# Side-chain swaps in a minibinder against a CdiI immunity protein domain

The binder covers an exposed β-strand, a neighbouring helix and nearby loops on a CdiI immunity protein domain-containing protein from Rhodospirillales. The fourth strand of this 92-residue minibinder pairs with the target strand through backbone hydrogen bonds. All structures and outcomes here are computed predictions, and real binding may differ.

Target sequence: MTDQEQNPDLDKDVDMRGIYRDHHHRLRASPDTFPVVLADFLETDVSEHSSWCEELLAGLERARRGESFIATGNIYEVMADPVMVEIKNGYDDALEPLRLPLRDLERALLAWLRAIE

Starting binder, the first running best: MAKKEKKVPLEELVKAAQEVVEEYKESGEDSIEAEVTAELEDGSEVEINMKASKDGLPHIMISFKNKEDLEDVLGVFGKNFLKELKKRFKKR

Computed backbone of the complex, before any changes:
């Protein structure tokens, strides 16, 4: 399955800036490019679990169509509805959740999925 | 891998998910993919999808049509039901 099957223009490349493998070959998300919570979520909850990354992307697609979900993995809870995404530390309710557009999380997950070899 | 699908009344949704986890732990399977669904009176669905491997943390997604459905679920089962469901995957 490709996410570029219906692309009439020149779009389409996933923006990989800020995603890299360190010298221990672990995937990293630079905090200079991503909000700190999003970077940590990618590194710790998504990690190299490509199936989970795909499930989250599928959930975001359903959210664009009017549905909602809550997802949990290692540390974070992700809540999505048609308007926005919220990523919250599930172990500390005092920490402020990260709120971002669906498209921003989708772009990050697509880039992350591409970087999982 | 164990693969399970169940459909239950709303008030049984979380108990059914917990039972699926216990059956998985007793089965000896290396992994599970499960879907437990409840249909609400208005025809909408709430669905719990769970994936886990024997040594990995579980990944759980709850899908619903709108906030009112979520609030109904939280009102019946409490705000911590996701954490409790995650903890059930751990062996004792």
């Amino acid at each position: 399955m490709t996410d570029q099957e219906q692309n009439p223009d020149l779009d389409k490349d996933v923006d990989m800036r800020g995603i890299y493998r360190d010298h221990h070959h672990r995937l990293r998300a630079s905090p200079d490019t991503f909000p700190v919570v999003l970077a940590d979520f990618l590194e710790t909850d998504v990690s190299e679990h490509s199936s989970w990354c795909e499930e989250l992307l599928a959930g975001l697609e359903r959210a664009r169509r009017g549905e909602s979900f809550i997802a949990t993995g290692n540390i974070y809870e992700v809540m999505a509805d048609p308007v926005m995404v919220e990523i919250k530390n599930g172990y500390d309710d005092a920490l402020e959740p990260l709120r971002l557009p669906l498209r921003d999380l989708e772009r990050a997950l697509l880039a992350w999925l591409r970087a999982i070899e | 891998m164990a693969k399970k699908e169940k459909k239950v009344p709303l008030e049984e949704l979380v108990k059914a998910a917990q039972e699926v986890v216990e059956e998985y732990k007793e089965s000896g399977e290396d992994s599970i993919e499960a879907e437990v669904t409840a249909e609400l009176e208005d025809g909408s669905e709430v669905e719990i999808n769970m994936k886990a491997s024997k040594d990995g943390l579980p990944h759980i997604m709850i899908s619903f049509k709108n906030k009112e459905d979520l609030e109904d679920v939280l009102g019946v089962f409490g705000k911590n039901f996701l954490k409790e469901l995650k903890k059930r995957f751990k062996k004792r």

## 1. F64Y and K83S

There is reason to expect that F64Y with K83S makes binding much weaker. On the pairing strand, Tyr64 keeps phenylalanine's contacts with target Ser68, Phe69 and Ile70. In the binder's third helix, Ser83 loses lysine's hydrogen bond to the target Gly90 backbone, perhaps for lack of reach, and Lys86 loses its bond to target Thr72.

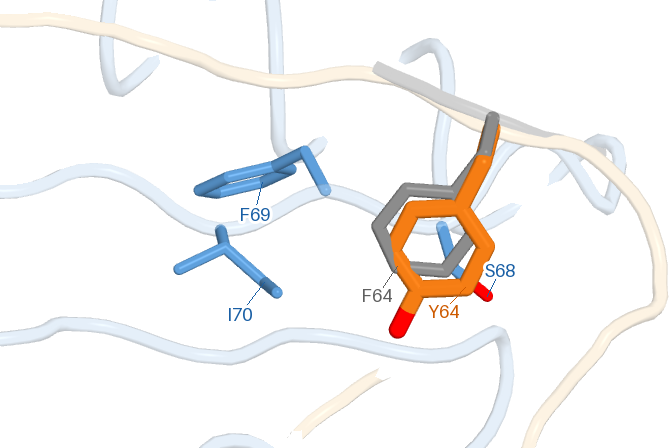
F64Y, with the old side chain gray, the new one orange, and target Ser68, Phe69 and Ile70 blue. The close-ups each come from a single predicted structure, whose polar contacts are dashed; only those that persist from model to model count as bonds in the text.

## 2. K51M, L57D, H59L and K90R

This mutant, compared with the running best, is predicted to enhance affinity. Binder Met51, on the third strand, trades a salt bridge to target Glu55 for packing against both Trp52 and Glu55. Binder Leu59 keeps histidine's contact with target Trp52 but leaves His49. Binder Asp57 adds a hydrogen bond to target Asn74, which Arg90 grazes. Nonpolar cover for the tryptophan and a polar partner for the asparagine plausibly help, and all four swaps carry forward.

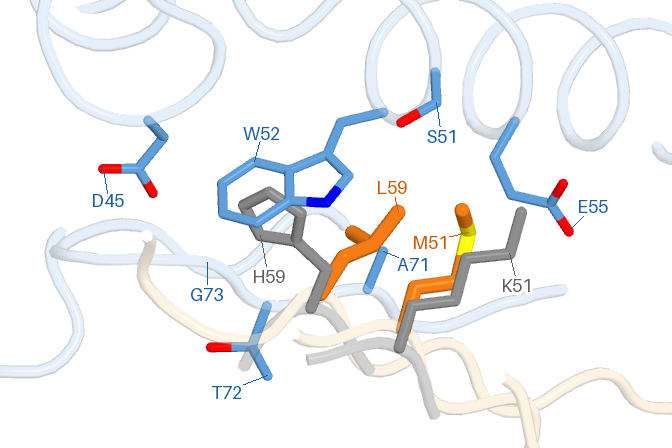
H59L and K51M near target Trp52 and Glu55.

## 3. L59Y and M61Y

Predicted affinity following L59Y and M61Y turns out much lower. Binder Tyr59 adds hydrogen bonds to target His49 and the Asp45 backbone, but Tyr61 loses methionine's packing against target Leu56 and Ala71. Binder Asp57 also loses its bond to target Asn74. A rigid ring may fit this nonpolar patch less well than flexible methionine.

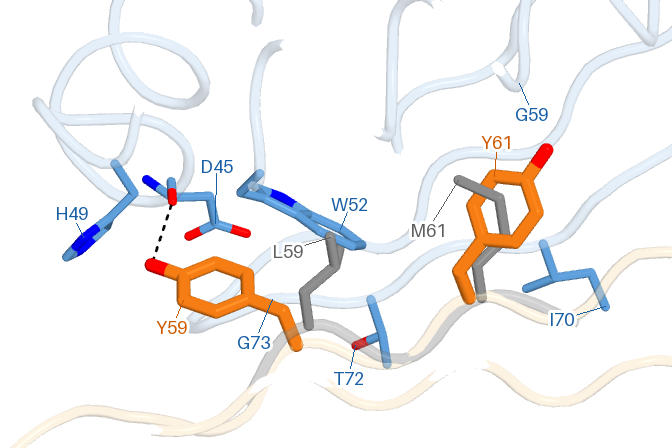
M61Y and L59Y with target Asp45, His49, Trp52 and Gly59.

## 4. I60Y and K65Y

The I60Y, K65Y mutant is expected to bind far less tightly than the running best. Binder Ile60 pairs with and rests against target Thr72, while Lys65, in a loop, only brushes the target. The mutant cannot be placed reliably, so crowding by Tyr60 is only a guess.

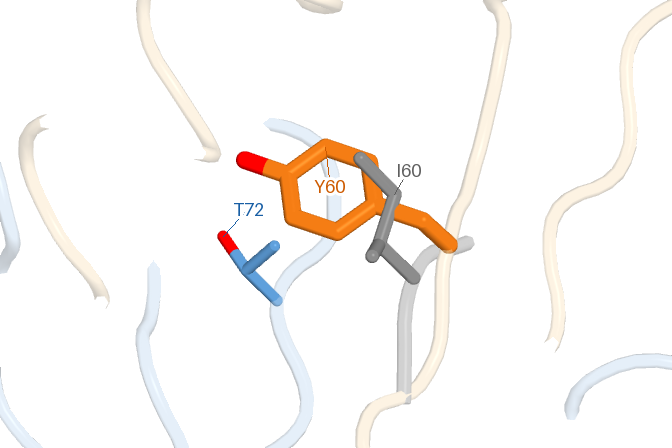
I60Y laid onto the earlier design's pose, beside target Thr72.

## 5. L59P and S63K

There is reason to expect that L59P with S63K greatly weakens binding. Binder Pro59 gives up leucine's packing against target Trp52, and Lys63 reaches target Phe69 but brings a positive charge near Arg62. Lost packing, repulsion and proline's poor fit to a strand could all contribute.

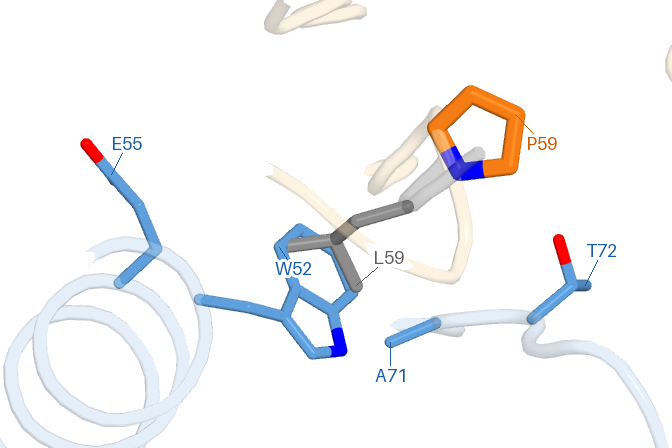
L59P with target Trp52, Glu55, Ala71 and Thr72.

## 6. D57V, I60H, L74F and L82N

These swaps are predicted to reduce affinity sharply. In the running best, binder Asp57 bonds to target Asn74, Ile60 lies against target Thr72, and the helical Leu74 and Leu82 flank target Ile70. No dependable arrangement emerges for the mutant, so the cause cannot be traced.

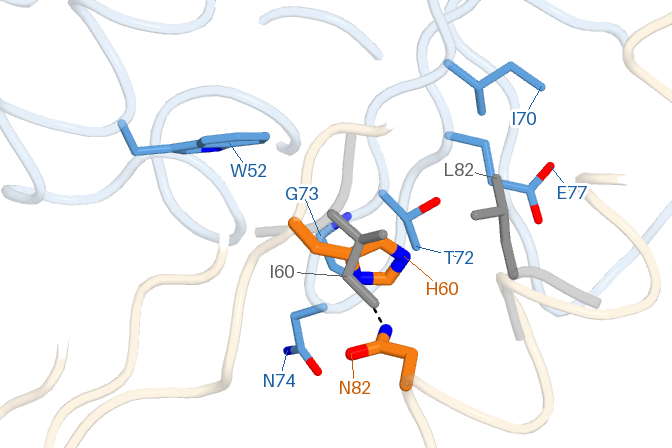
I60H and L82N with target Trp52, Ile70, Thr72 and Asn74.

## 7. I60T and F64Y

Computed affinity following I60T and F64Y turns out far lower. Binder Ile60 ordinarily packs against target Thr72, and Phe64 against target Ser68 and Ile70. Both swaps put hydroxyls at nonpolar positions, which may be costly, but the mutant's placement is too uncertain to tell.

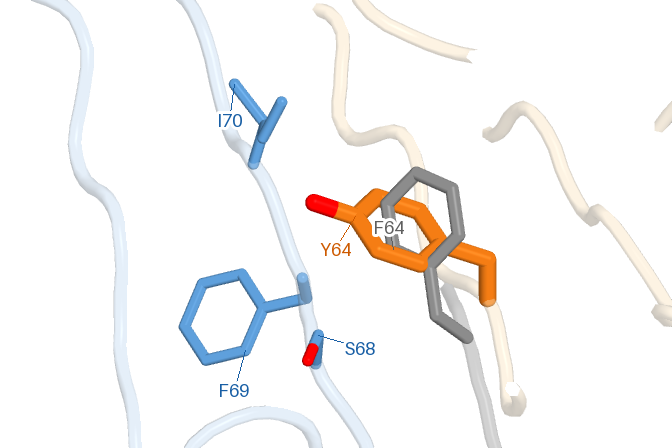
F64Y beside target Ser68, Phe69 and Ile70.

## 8. D57P and I60H

The D57P, I60H mutant is expected to bind much less tightly. Binder Pro57 loses aspartate's bond to target Asn74, while His60 keeps the strand pairing and reaches target Trp52 and Glu55. Binder Lys83 and Lys86 lose bonds to target Gly90, Thr72 and Gly73, losses that seem to outweigh the new contacts.

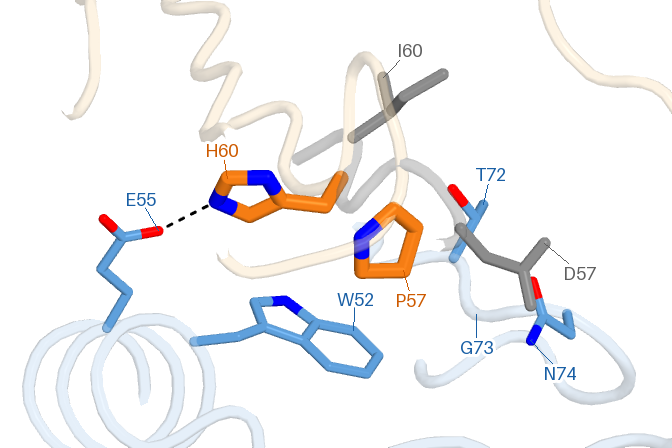
I60H and D57P with target Trp52, Glu55, Thr72 and Asn74.

## 9. D57L, P58K, I60V and K67E

There is reason to expect that these swaps make binding far weaker. Binder Leu57 loses the bond to target Asn74, and Glu67 forfeits lysine's salt bridge to target Asp81. Binder Lys58 bonds to the target Gly73 backbone and Val60 meets target Trp52, but the binder shifts, taking its Leu59 off that tryptophan and its Met51 off target Glu55.

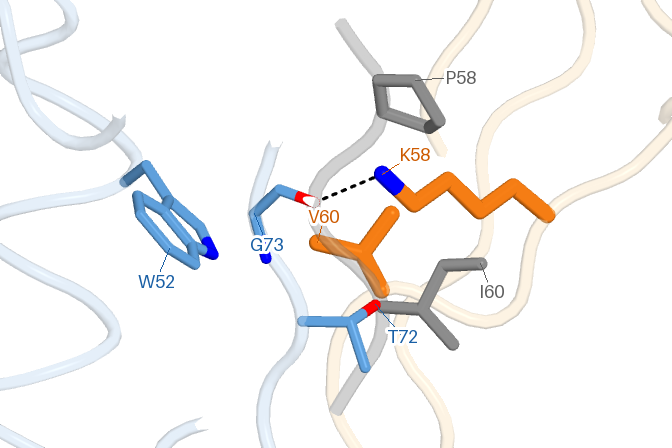
I60V and P58K with target Trp52, Thr72 and Gly73.

## 10. D57Q and K83H

D57Q with K83H, compared with the running best, is predicted to reduce affinity greatly. Binder Gln57 touches target Asn74 without aspartate's hydrogen bond, and His83 loses the bond to target Gly90. Binder Lys86 also releases the target Asn74 backbone. These loops appear to need particular side-chain geometry as well as polarity.

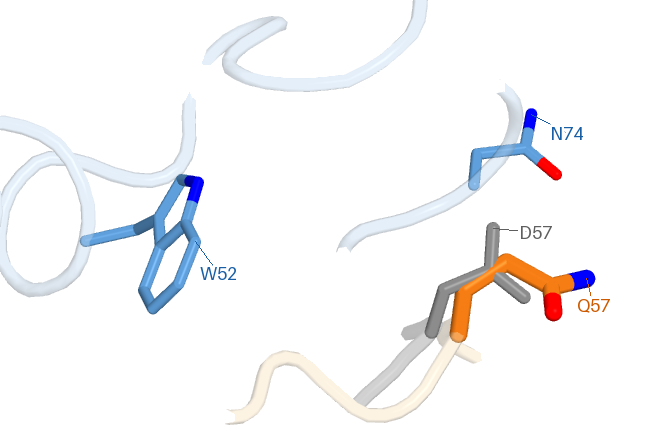
D57Q with target Trp52 and Asn74.

## 11. P58A and K86Q

Modelled affinity following P58A and K86Q turns out higher. Binder Pro58 only skims the target, whereas Ala58 makes a backbone hydrogen bond to target Asn74, possibly using the amide hydrogen that proline lacks. Binder Gln86 drops lysine's bond to target Thr72, but packs against Thr72 and Gly73 and bonds to Gly73 and Asn74. Binder Lys3 and Glu47 also gain salt bridges to target Glu55 and Arg62, respectively. Both swaps carry forward.

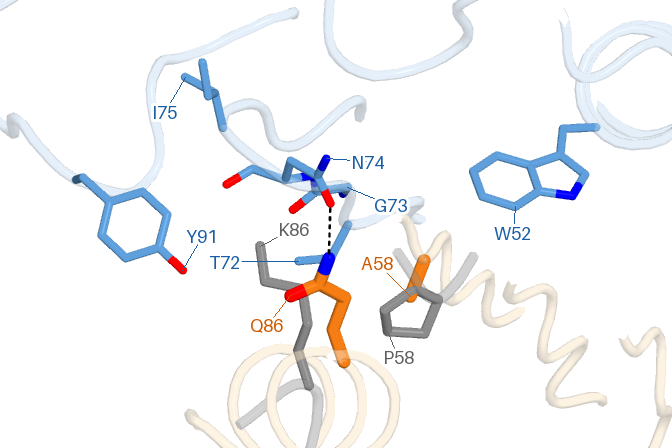
K86Q and P58A with target Thr72, Gly73 and Asn74.

## 12. N49Y and K83Y

The N49Y, K83Y mutant is expected to bind far less tightly than the running best. Binder Tyr49 packs against target Glu55, which asparagine only grazed, and Tyr83 leaves target Gly90 and Tyr91 for Glu77. The salt bridges from binder Lys3 and Glu47 disappear, and the added ring packing apparently fails to compensate.

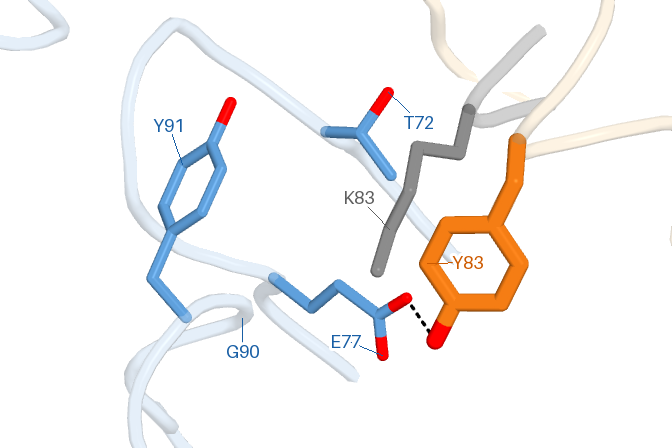
K83Y with target Glu77, Gly90 and Tyr91.

## 13. D55L and F64L

There is reason to expect that D55L with F64L makes binding much weaker. In a binder loop, Leu55 loses a marginal contact with target His49. Binder Leu64 keeps its backbone bond but loses phenylalanine's packing against target Ser68, Phe69 and Ile70, suggesting that leucine is too small to cover this end of the strand.

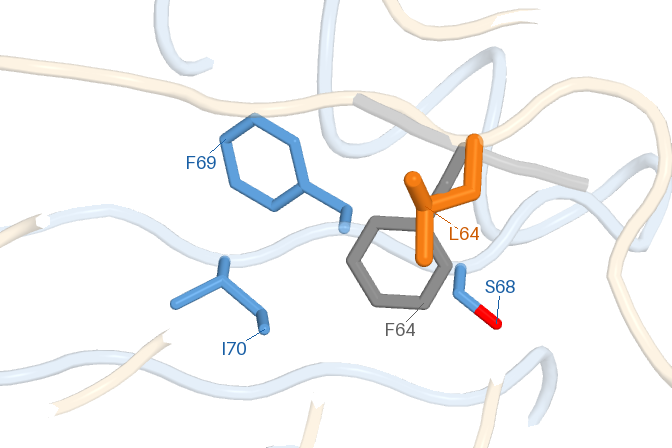
F64L with target Ser68, Phe69 and Ile70.

## 14. E33K, L82Q, Q86L and R90T

This mutant is predicted to reduce affinity. Binder Lys33 turns a like-charge pairing with target Glu55 into a salt bridge. However, binder Gln82 exchanges nonpolar packing on target Ile70 for hydrogen bonds to its backbone and Thr72, while binder Leu86 and Thr90 both lose bonds to target Asn74. These changes may mask a benefit from the charge reversal.

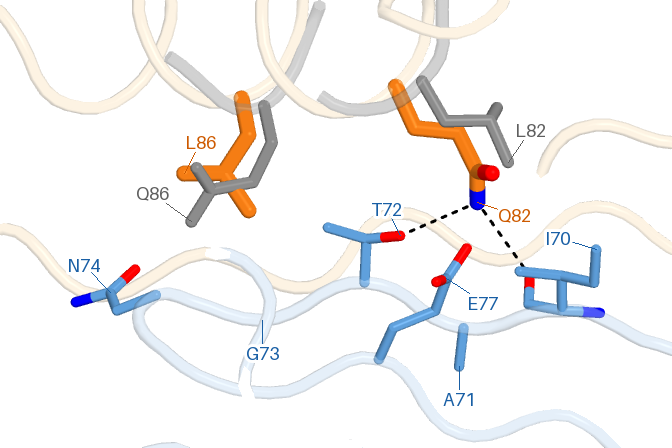
Q86L and L82Q with target Ile70, Thr72, Gly73 and Asn74.

## 15. V21A and L70M

Predicted affinity following V21A and L70M turns out higher. In the binder's second helix, Met70 keeps leucine's contact with target Ile70 and extends to Met79, and binder Leu74 also settles against target Ile70. The longer side chain plausibly covers more nonpolar surface. Binder position 21 has no steady target contact before or after, though an indirect effect is possible. Both swaps carry forward.

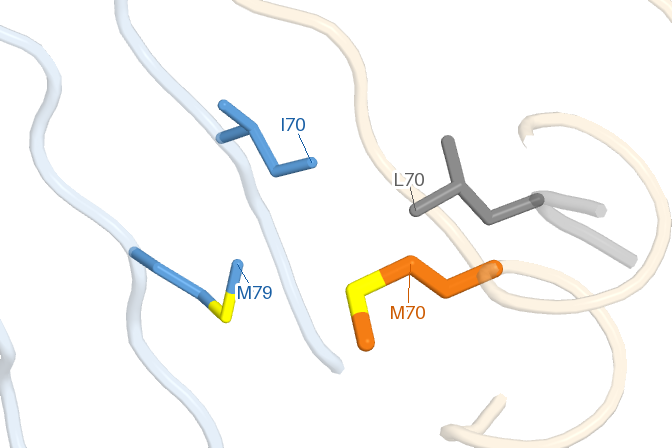
L70M with target Ile70 and Met79.

## 16. K83R and Q86T

The K83R, Q86T mutant is expected to bind about as well as the running best. Binder Arg83 keeps the bond to target Gly90 while leaving Tyr91 for Thr72. Binder Thr86 bonds to the target Thr72 backbone instead of Asn74, which gains a bond from binder Ala58. The exchanges seem to balance, and neither swap is kept.

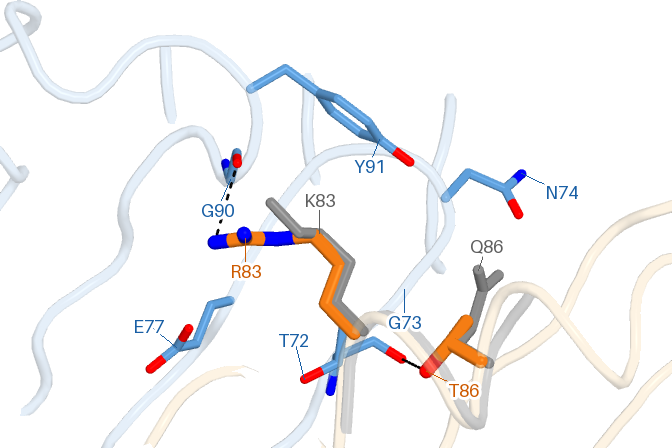
K83R and Q86T with target Thr72, Asn74, Gly90 and Tyr91.

## 17. I62P and F64Y

There is reason to expect that I62P with F64Y makes binding far weaker. Binder Pro62, lacking an amide hydrogen, loses the backbone pairing with target Ile70. Binder Tyr64 packs against target Ser68 instead of Ile70, and binder Met70 leaves target Met79. Both the shared sheet and its nonpolar cover probably suffer.

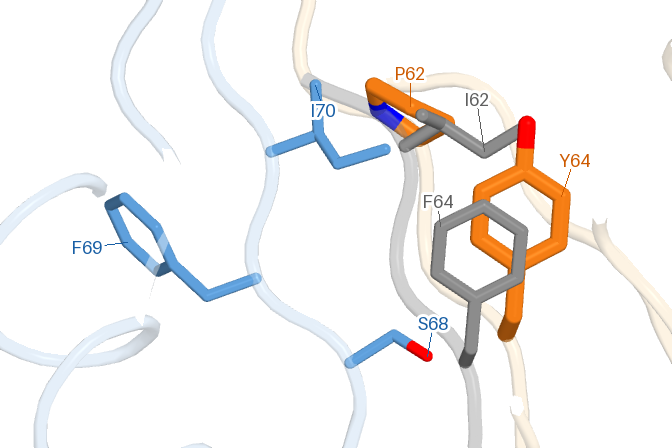
F64Y and I62P with target Ser68, Phe69 and Ile70.

## The resulting design

Mutant 15 is the overall best, carrying V21A, K51M, L57D, P58A, H59L, L70M, K86Q and K90R. Its interface is modelled with confidence, and it is predicted to bind far more strongly than the starting binder.

Final sequence: MAKKEKKVPLEELVKAAQEVAEEYKESGEDSIEAEVTAELEDGSEVEINMMASKDGDALIMISFKNKEDMEDVLGVFGKNFLKELQKRFRKR

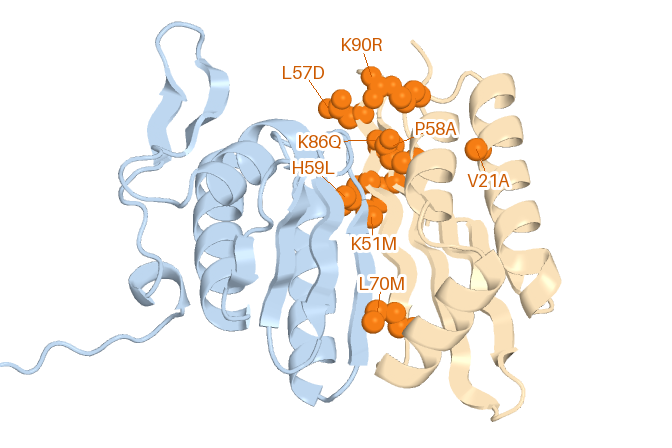
The whole final complex, with the target pale blue, the binder pale orange and side chains that differ from the start as orange spheres.

## What the target wants

The predictions favor an intact strand, with binder Ile60, Ile62 and Phe64 pairing with target Thr72, Ile70 and Ser68. They favor nonpolar side chains around it: binder Met51, Leu59 and Met61 over target Trp52 and Leu56, and binder Phe64, Met70, Leu74 and Leu82 around target Ile70. At the loops they favor polar partners, namely binder Asp57 and Gln86 for target Asn74, and lysine or arginine at binder position 83 for the target Gly90 backbone.

The predictions disfavor mutants with proline at binder position 59 or 62, tyrosines at 59 and 61, a nonbasic residue at 83, or any tested replacement of Asp57, Ile60 or Phe64. Because every mutant combines swaps, each single-position preference remains an inference.